Reshaping a nanobody against the protein component of ribonuclease P

The target was the ribonuclease P protein component from a Gammaproteobacteria bacterium, possibly a single domain of it: MKIPALVGKKDFDNVFKNSDTSFSSGPFVVILKKNEISSARTGIIIQKKFVKLAVNRNYIKRKFREIIMRSKLNSYDAILMVKNKIEEFDKLKIKKNFIDLESKIEKI

The starting binder was a nanobody of 113 residues: EVQLVESGGGVVQPGGSLRLSCVASRISDISPFMAWYRQTPGNQRDWLATIMFDGSTYYADSVKGRFTVSRDNAKNTVYLQMNSLRPEDTALYYCRDFANNYWGQGTLVTVSS

In silico complex, binder last:
């Protein structure tokens, strides 16, 4: 099952313009905006200088989509951003951050 | 306890320039993800620009080429340089910290002859 992605500048700009809430866990920031469709959509901003290896960027993308898929955010556009360099890509720390993010999402 | 404080607003003629500043109080560093918005009475806030800690920037089409967002990490400050100002740029200007969802109080910009 595949969650639709935010596509194009206008979709990202709309989330920045109209976001309802945002929060962070470790190096990750999540920005949410309620949309007018019956589907969650995800956008991801990960700078190569913050997460150097593509395999690690893809891991983050997959984890984010997984928590959004499990969530009640059926009508939200959600952007994940990485706010600082991840010096040591420790999957256990990353999983803890995503558990924390999922908990914050459940409170929405 | 964290406050974002905007400054630099004022009255300027069409075609003029202003530079807005945003400083975070009671923390050592301004957030890596900051944005500028503006709002006129009775309307939703308009997003203008976003800046990341590394200086990467994103702009709304309405201000691209006229406004420049920047940061000075040594001064813990984010700036909005506004050039070629128009009467429709008259608004209350806010900065926002995406990491904590904090907003400033706003600084008023009036563009009139």

The site spanned a target helix carrying K9, D13, F16 and K17, a strand running from D20 to S24, and the hydrophobic strand residues V29, I31, I45 and M81. Target Q47, K49, F50 and K83 lay alongside. The nanobody met this surface with its framework and all three binding loops, CDR1 to CDR3. Positions are counted sequentially along each chain, without an antibody numbering scheme.

Every structure and the direction of every binding change were computational predictions, unconfirmed by measurement. In each trial a script made a few swaps in the incumbent, the best design up to that point.

Trial 1 swapped F to P at position 53 and D to G at position 54, both in CDR2, and the modelled interface improved. Binder F53 had made no consistent contact, whereas P53 rested against target F50, M81 and K83. G54 gave up the aspartate's salt bridge to target K49 and hydrogen bond to Q47, and bonded to K49 through its backbone. Proline and glycine suit tight turns, so the pair may have fitted the loop more closely to the surface. Both were kept.

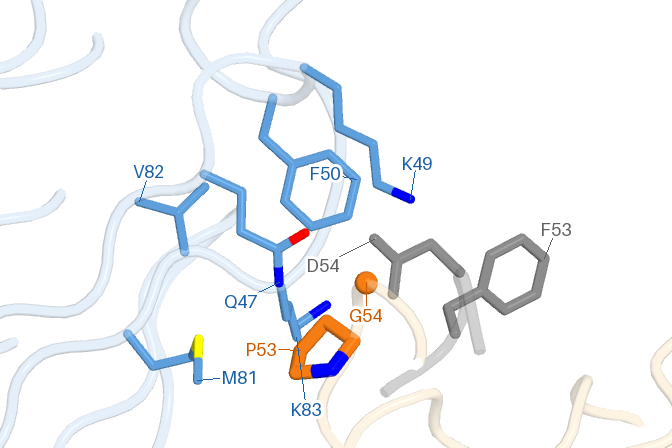
The swaps at positions 53 and 54 near target K49, F50, M81 and K83, with old side chains in gray, new ones in orange and target residues in blue. Throughout, dashed lines are the polar contacts of just the one model drawn; some don't hold up in repeat predictions, and the text doesn't count them.

Trial 2 combined Y to K at position 58 in CDR2 with R to Y at position 96 in CDR3. The variant was expected to be a much weaker binder and was dropped. Binder R96 had hydrogen bonded to the backbone of target S19, while Y58 had only grazed target D13. The variant could not be placed reliably, so there were no new contacts to explain the loss.

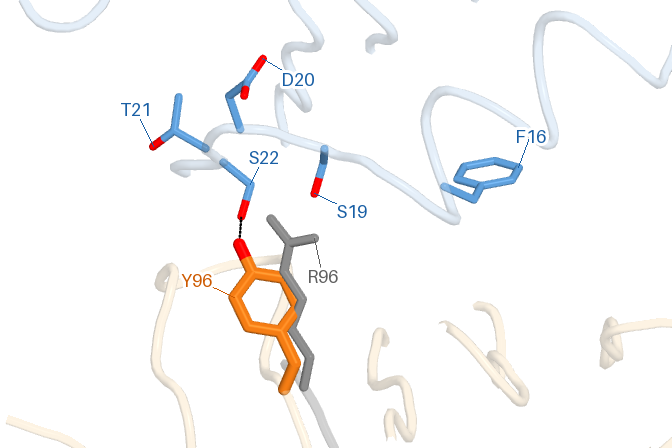
R to Y at position 96, beside target F16 and S19 to S22.

Trial 3 swapped Y to L at position 58 and D to L at position 97 in CDR3, leaving the modelled interface about the same. Binder L58 found a hydrophobic partner in target F16, and L97 lost the aspartate's faint contact with target S22. Neither original side chain seemed essential here, but the incumbent stayed.

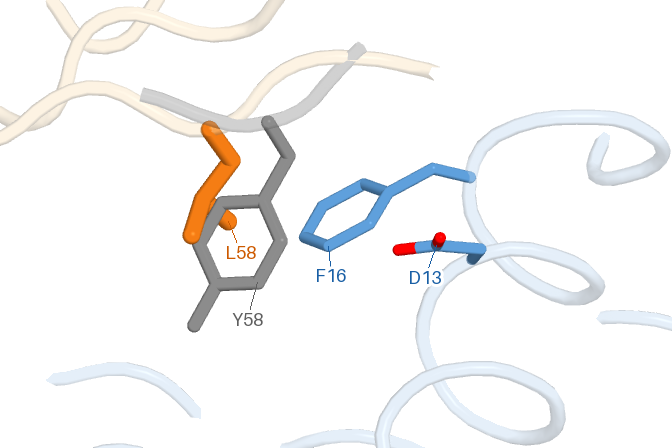
Y to L at position 58, with target D13 and F16.

In trial 4, R to L at position 96 came with A to G at position 99, both in CDR3. The modelled interface deteriorated sharply, and neither was kept. Leucine could not supply the arginine's side-chain hydrogen bond to target S19, and glycine lacked the methyl group of A99, which had touched target K83. With no dependable pose, these remained only possible causes.

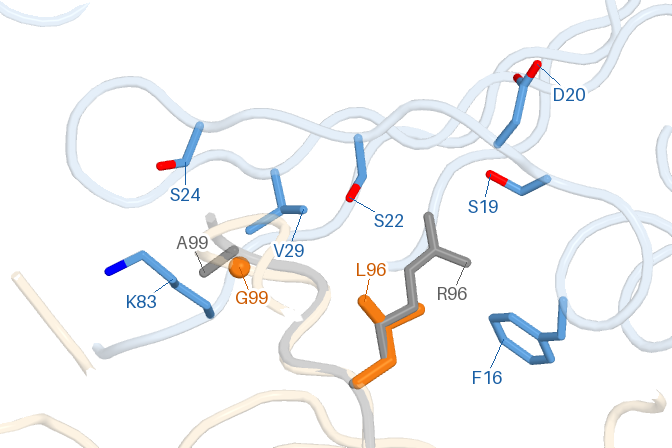
The swaps at positions 96 and 99, laid onto the earlier design's pose near target S19, S24 and K83.

Trial 5 swapped A to N at position 99 and N to S at position 101, also in CDR3. This was expected to be a weaker binder and was set aside. Binder N99 kept the backbone bonds to target S24 and added a hydrogen bond to target K83. S101 bonded to the backbone of target S22 but lost the asparagine's link to target D20. Elsewhere, binder W47 came away from target D13 and F16, and binder F33 from target V29. The new polar contacts apparently did not repay the lost packing.

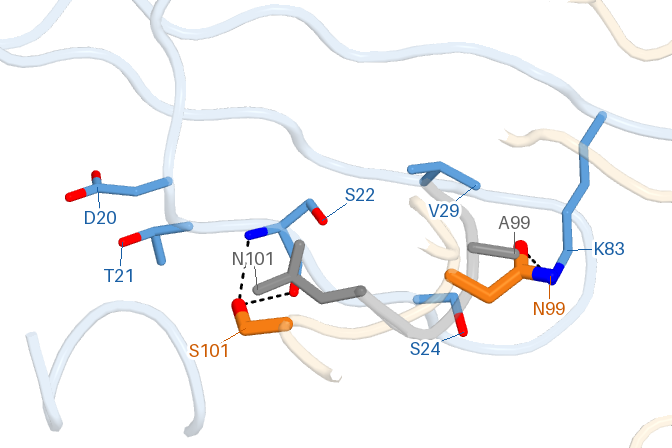
The swaps at positions 99 and 101, with target D20, S22, S24 and K83.

Trial 6 paired M to S at position 52 in CDR2 with N to S at position 101, and the modelled interface deteriorated. Binder M52 had lain against target F16, I45 and M81, and serine exchanged that hydrophobic contact for a hydrogen bond to target Q47. S101 merely brushed the target strand where asparagine had bonded to D20 and S22. Either shortening could have been costly, and the incumbent stood.

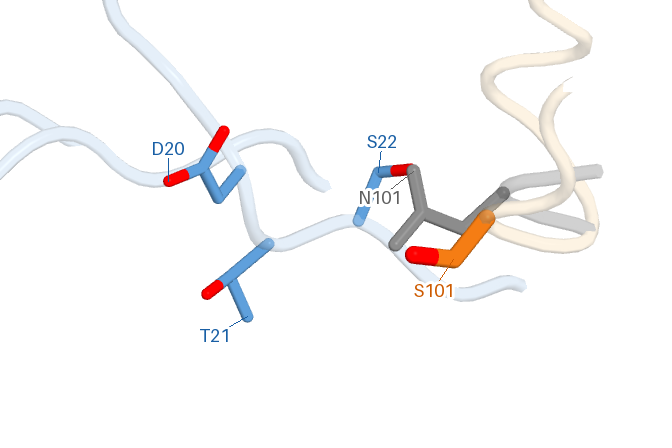
N to S at position 101, beside target D20, T21 and S22.

Trial 7 swapped P to D at position 32 and F to V at position 33 in CDR1. The result was expected to be a stronger binder and became the incumbent. Where proline had simply touched target K83, D32 formed a salt bridge with it. V33 kept contact with target M81 but lost the phenylalanine's reach to F16, V29 and I31. The charge pairing may have outweighed that loss, or the smaller residue may have eased the fit.

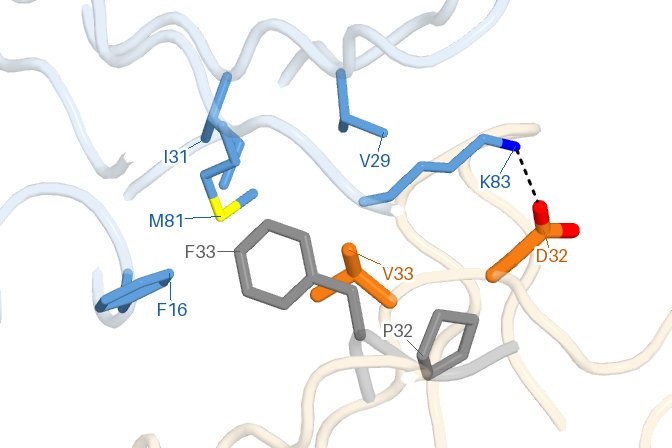
The swaps at positions 32 and 33, with target F16, V29, I31, M81 and K83.

With D to W at position 32 and F to T at position 98 in CDR3, trial 8 made the modelled interface deteriorate severely. No trustworthy pose emerged, and the variant was discarded. It had removed both the acid that paired with target K83 and the ring that lay against target F16, S22 and I31, either of which could have mattered.

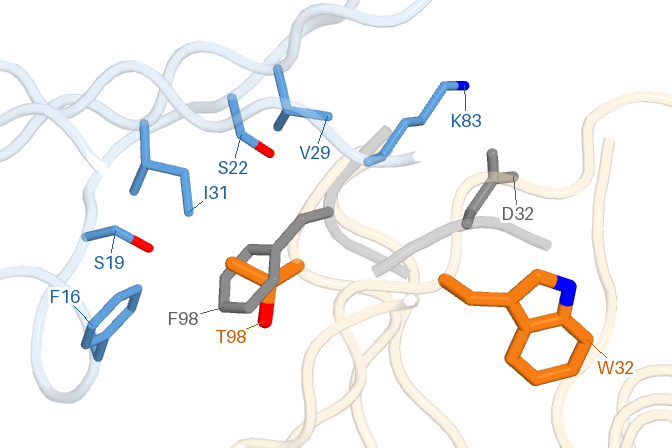
The swaps at positions 32 and 98, near target F16, S22, I31 and K83.

Trial 9 swapped S to D at position 31 in CDR1, D to E at position 32 and F to H at position 98. A much weaker binder was expected, so none was retained. Binder D31 had no steady partner, and E32 preserved the salt bridge to target K83. H98 still touched target S22 and I31, but both it and binder T50 lost target F16. That pointed toward the more polar histidine as a poor substitute at a hydrophobic patch, though it was not tested alone.

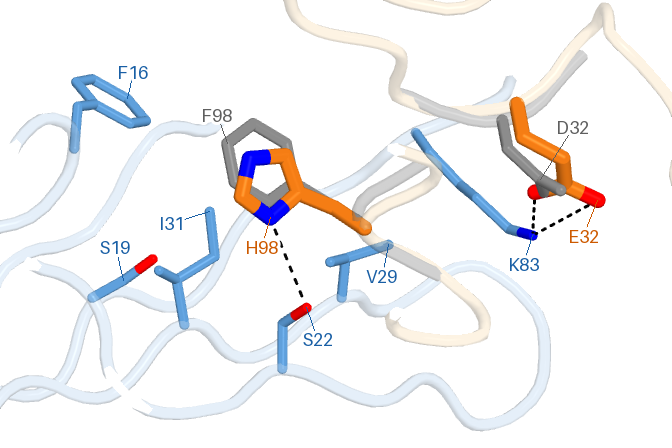
D to E at position 32 and F to H at position 98, with target F16, S22, I31 and K83.

Trial 10 swapped T to S at position 50 and P to F at position 53 in CDR2. The modelled interface deteriorated greatly, and the incumbent remained. Binder T50 had touched target F16, and P53 had touched target K83. Losing threonine's methyl group or proline's rigidity might have unsettled the loop, but the new pose was too uncertain to tell.

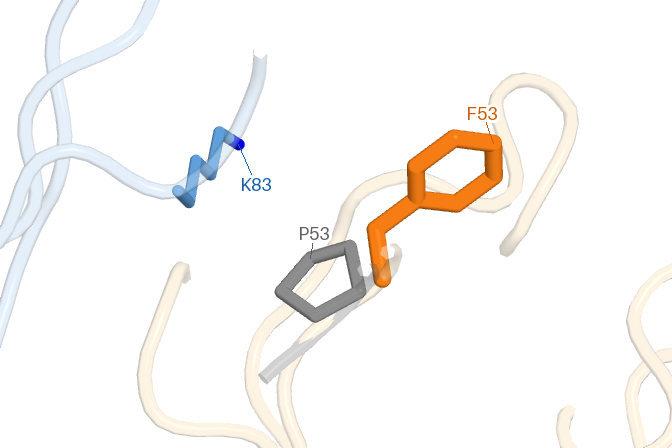
P to F at position 53, beside target K83.

Trial 11 brought G to L at position 54 and R to H at position 96, and was expected to give a far weaker binder. L54 traded glycine's backbone bond to target K49 for contact with target F50. The shorter H96 scarcely reached target S19, to which arginine had hydrogen bonded, and binder N101 lost its bond to target S22. A looser hold on that strand was one plausible cause, and both swaps were dropped.

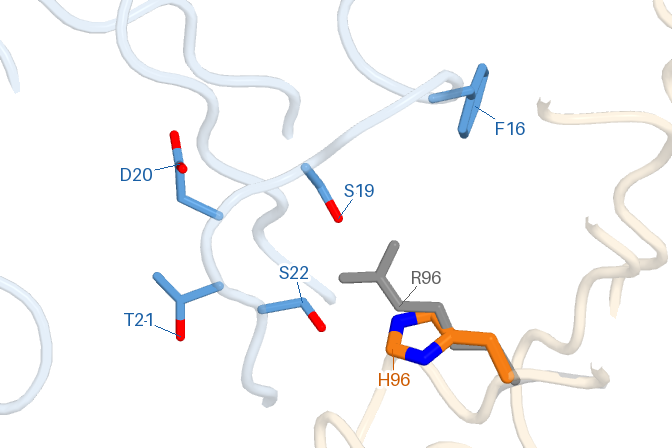
R to H at position 96, with target F16 and S19 to S22.

Trial 12 swapped M to L at position 52 and Y to R at position 58, and the modelled interface improved. Binder M52 had by now been touching target M81, whereas L52 lay against target F16. R58 replaced a marginal contact with target I45 by a salt bridge to target D13, despite approaching the like charge of K9. Binder P53 also gained contacts with target Q47, M81 and V82. These gains apparently outweighed losses that included binder D61's salt bridge to target K9 and R96's bond to target S19. Both swaps went forward.

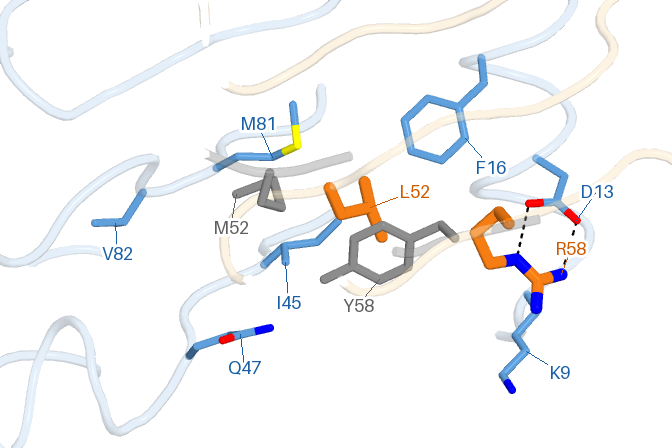
The swaps at positions 52 and 58, with target K9, D13, F16, I45 and M81.

Trial 13 swapped G to Y at position 54, F to W at position 98 and A to V at position 99. The variant was expected to be a far weaker binder and was rejected. All three original residues had made backbone hydrogen bonds, to target K49, S22 and S24 respectively. Added bulk could have crowded these close approaches, although no reliable pose was available to show it.

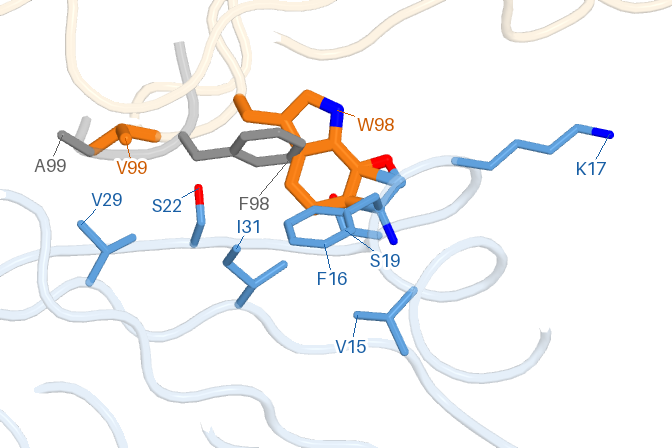
F to W at position 98 and A to V at position 99, near target F16, S22, V29 and I31.

In trial 14, G to F at position 54 accompanied Y to V at position 59 in CDR2, and the modelled interface deteriorated. Binder F54 leaned on target K49 and F50 in place of glycine's backbone bond. V59 exchanged a faint contact with target D13 for a backbone bond to target K9. Meanwhile binder L52 lost target F16, and P53 lost target Q47 and M81, suggesting that the loop had been displaced. The incumbent was retained.

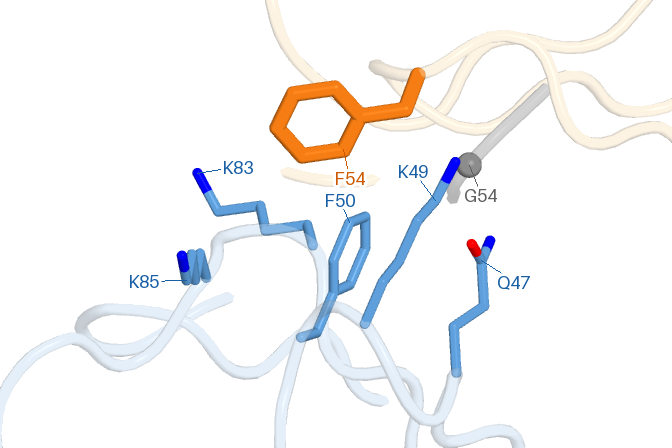
G to F at position 54, with target Q47, K49, F50 and K83.

Trial 15 swapped R to K at position 58 and A to L at position 99. It was expected to yield a much weaker binder and went no further. Binder K58 touched target F16 and, despite its positive charge, did not keep the salt bridge to D13. L99 reached target V29 but lost the backbone bonds to S24, while binder F98 and N101 lost contacts with target S22 and D20. The larger side chain may have pried CDR3 off the strand.

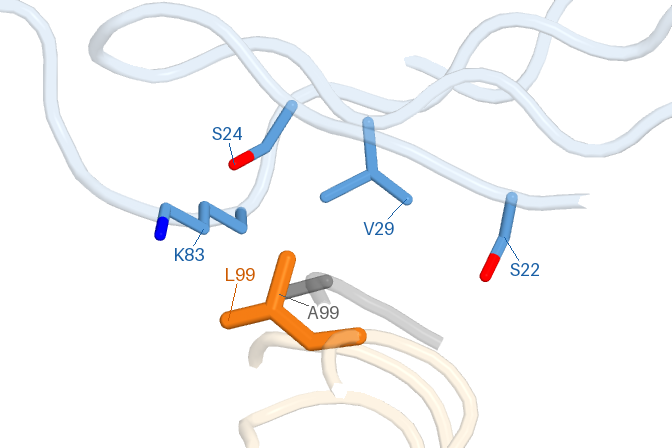
A to L at position 99, beside target S22, S24, V29 and K83.

Trial 16 swapped S to L at position 31, R to Y at position 58 and A to G at position 99. The modelled interface improved, and all three were kept. Neither residue at position 31 had a steady partner. Binder Y58 hydrogen bonded to target Q47, giving up both the salt bridge to D13 and the like-charge approach to K9, while G99 preserved the backbone bonds to target S24. The pose also shifted, bringing framework Y37 and R45 into new contacts with target K17 as binder T50 and L52 left target F16. No single swap could be credited, but glycine's presence here made the loss of R96 the likelier problem in trial 4.

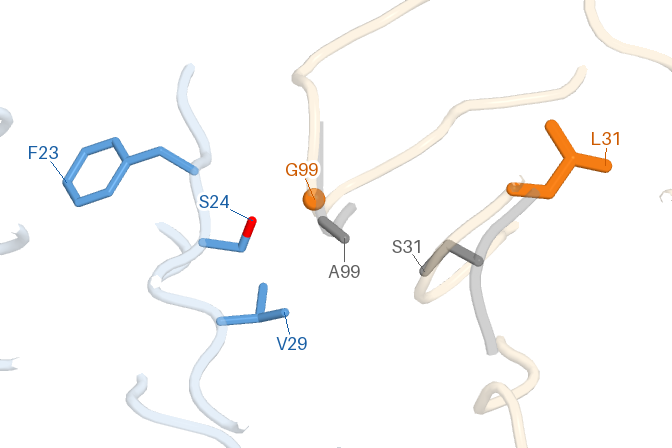
S to L at position 31 and A to G at position 99, with target F23, S24 and V29.

Trial 17 swapped Y to R at position 58 and G to A at position 99. A weaker binder was expected, and the incumbent held. Binder R58 exchanged the bond to target Q47 for a salt bridge to D13 and contact with F16. A99 kept only part of the hydrogen bonding to target S24, and binder R96 no longer rested against target S19. Since L31 remained, the comparison favored Y58 and G99 as a pair without separating them.

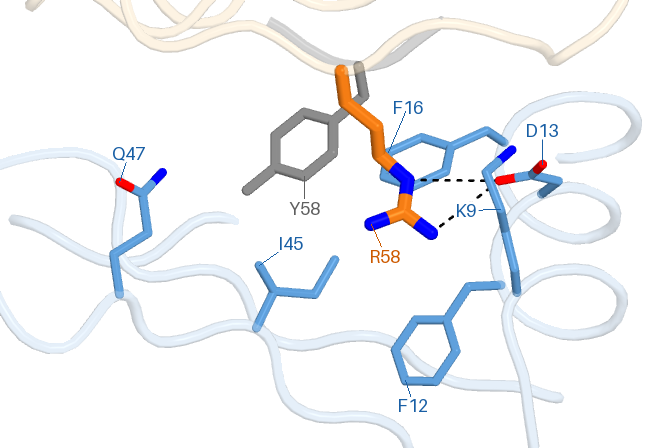
Y to R at position 58, with target K9, D13, F16 and Q47.

The best design overall came from trial 16 and was expected to be a far stronger binder than the start. It differed by L31, D32, V33, L52, P53, G54 and G99: EVQLVESGGGVVQPGGSLRLSCVASRISDILDVMAWYRQTPGNQRDWLATILPGGSTYYADSVKGRFTVSRDNAKNTVYLQMNSLRPEDTALYYCRDFGNNYWGQGTLVTVSS

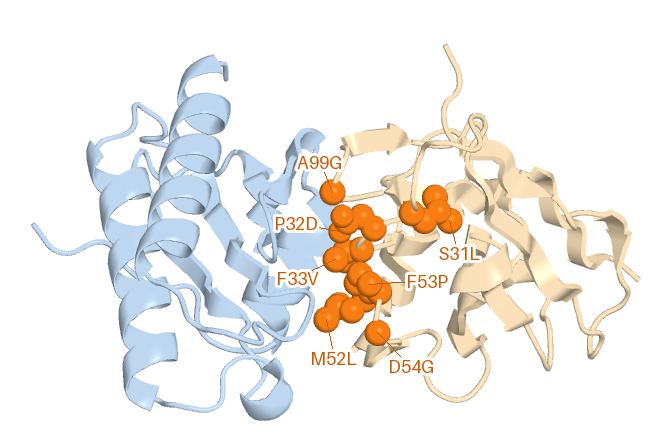
The whole final complex, with the target in pale blue, the binder in pale orange and the side chains that differ from the start as orange spheres.

Against this target, the predictions favored a CDR3 lying close along the strand from D20 to S24. Binder R96 hydrogen bonded to target S19, N101 to target D20 and S22, and the backbone of G99 to target S24, while F98 covered target F16 and I31. This suggested a need for a long hydrogen bond donor at 96, phenylalanine at 98, a very small residue at 99 and an amide at 101.

Around target M81 and K83, the predictions favored an acid at binder position 32 and modest hydrophobic residues at 33, 52 and 53, with glycine at 54 probably serving the loop's shape. Binder S56 and Y58 supplied hydroxyl groups for target Q47, although the preference at 58 depended on the accompanying swaps. The framework completed the interface, with aromatic Y37 and W47 on target F16 and K17, R45 paired with target D20, and D61 with target K9.

The changes to avoid, all seen in combination with other swaps, were replacing binder R96 or F98, shortening residue 52 or 101 to serine, and adding bulk at 54 or 99. A new contact often failed to improve the modelled interface when it came at the expense of backbone hydrogen bonds or neighboring packing.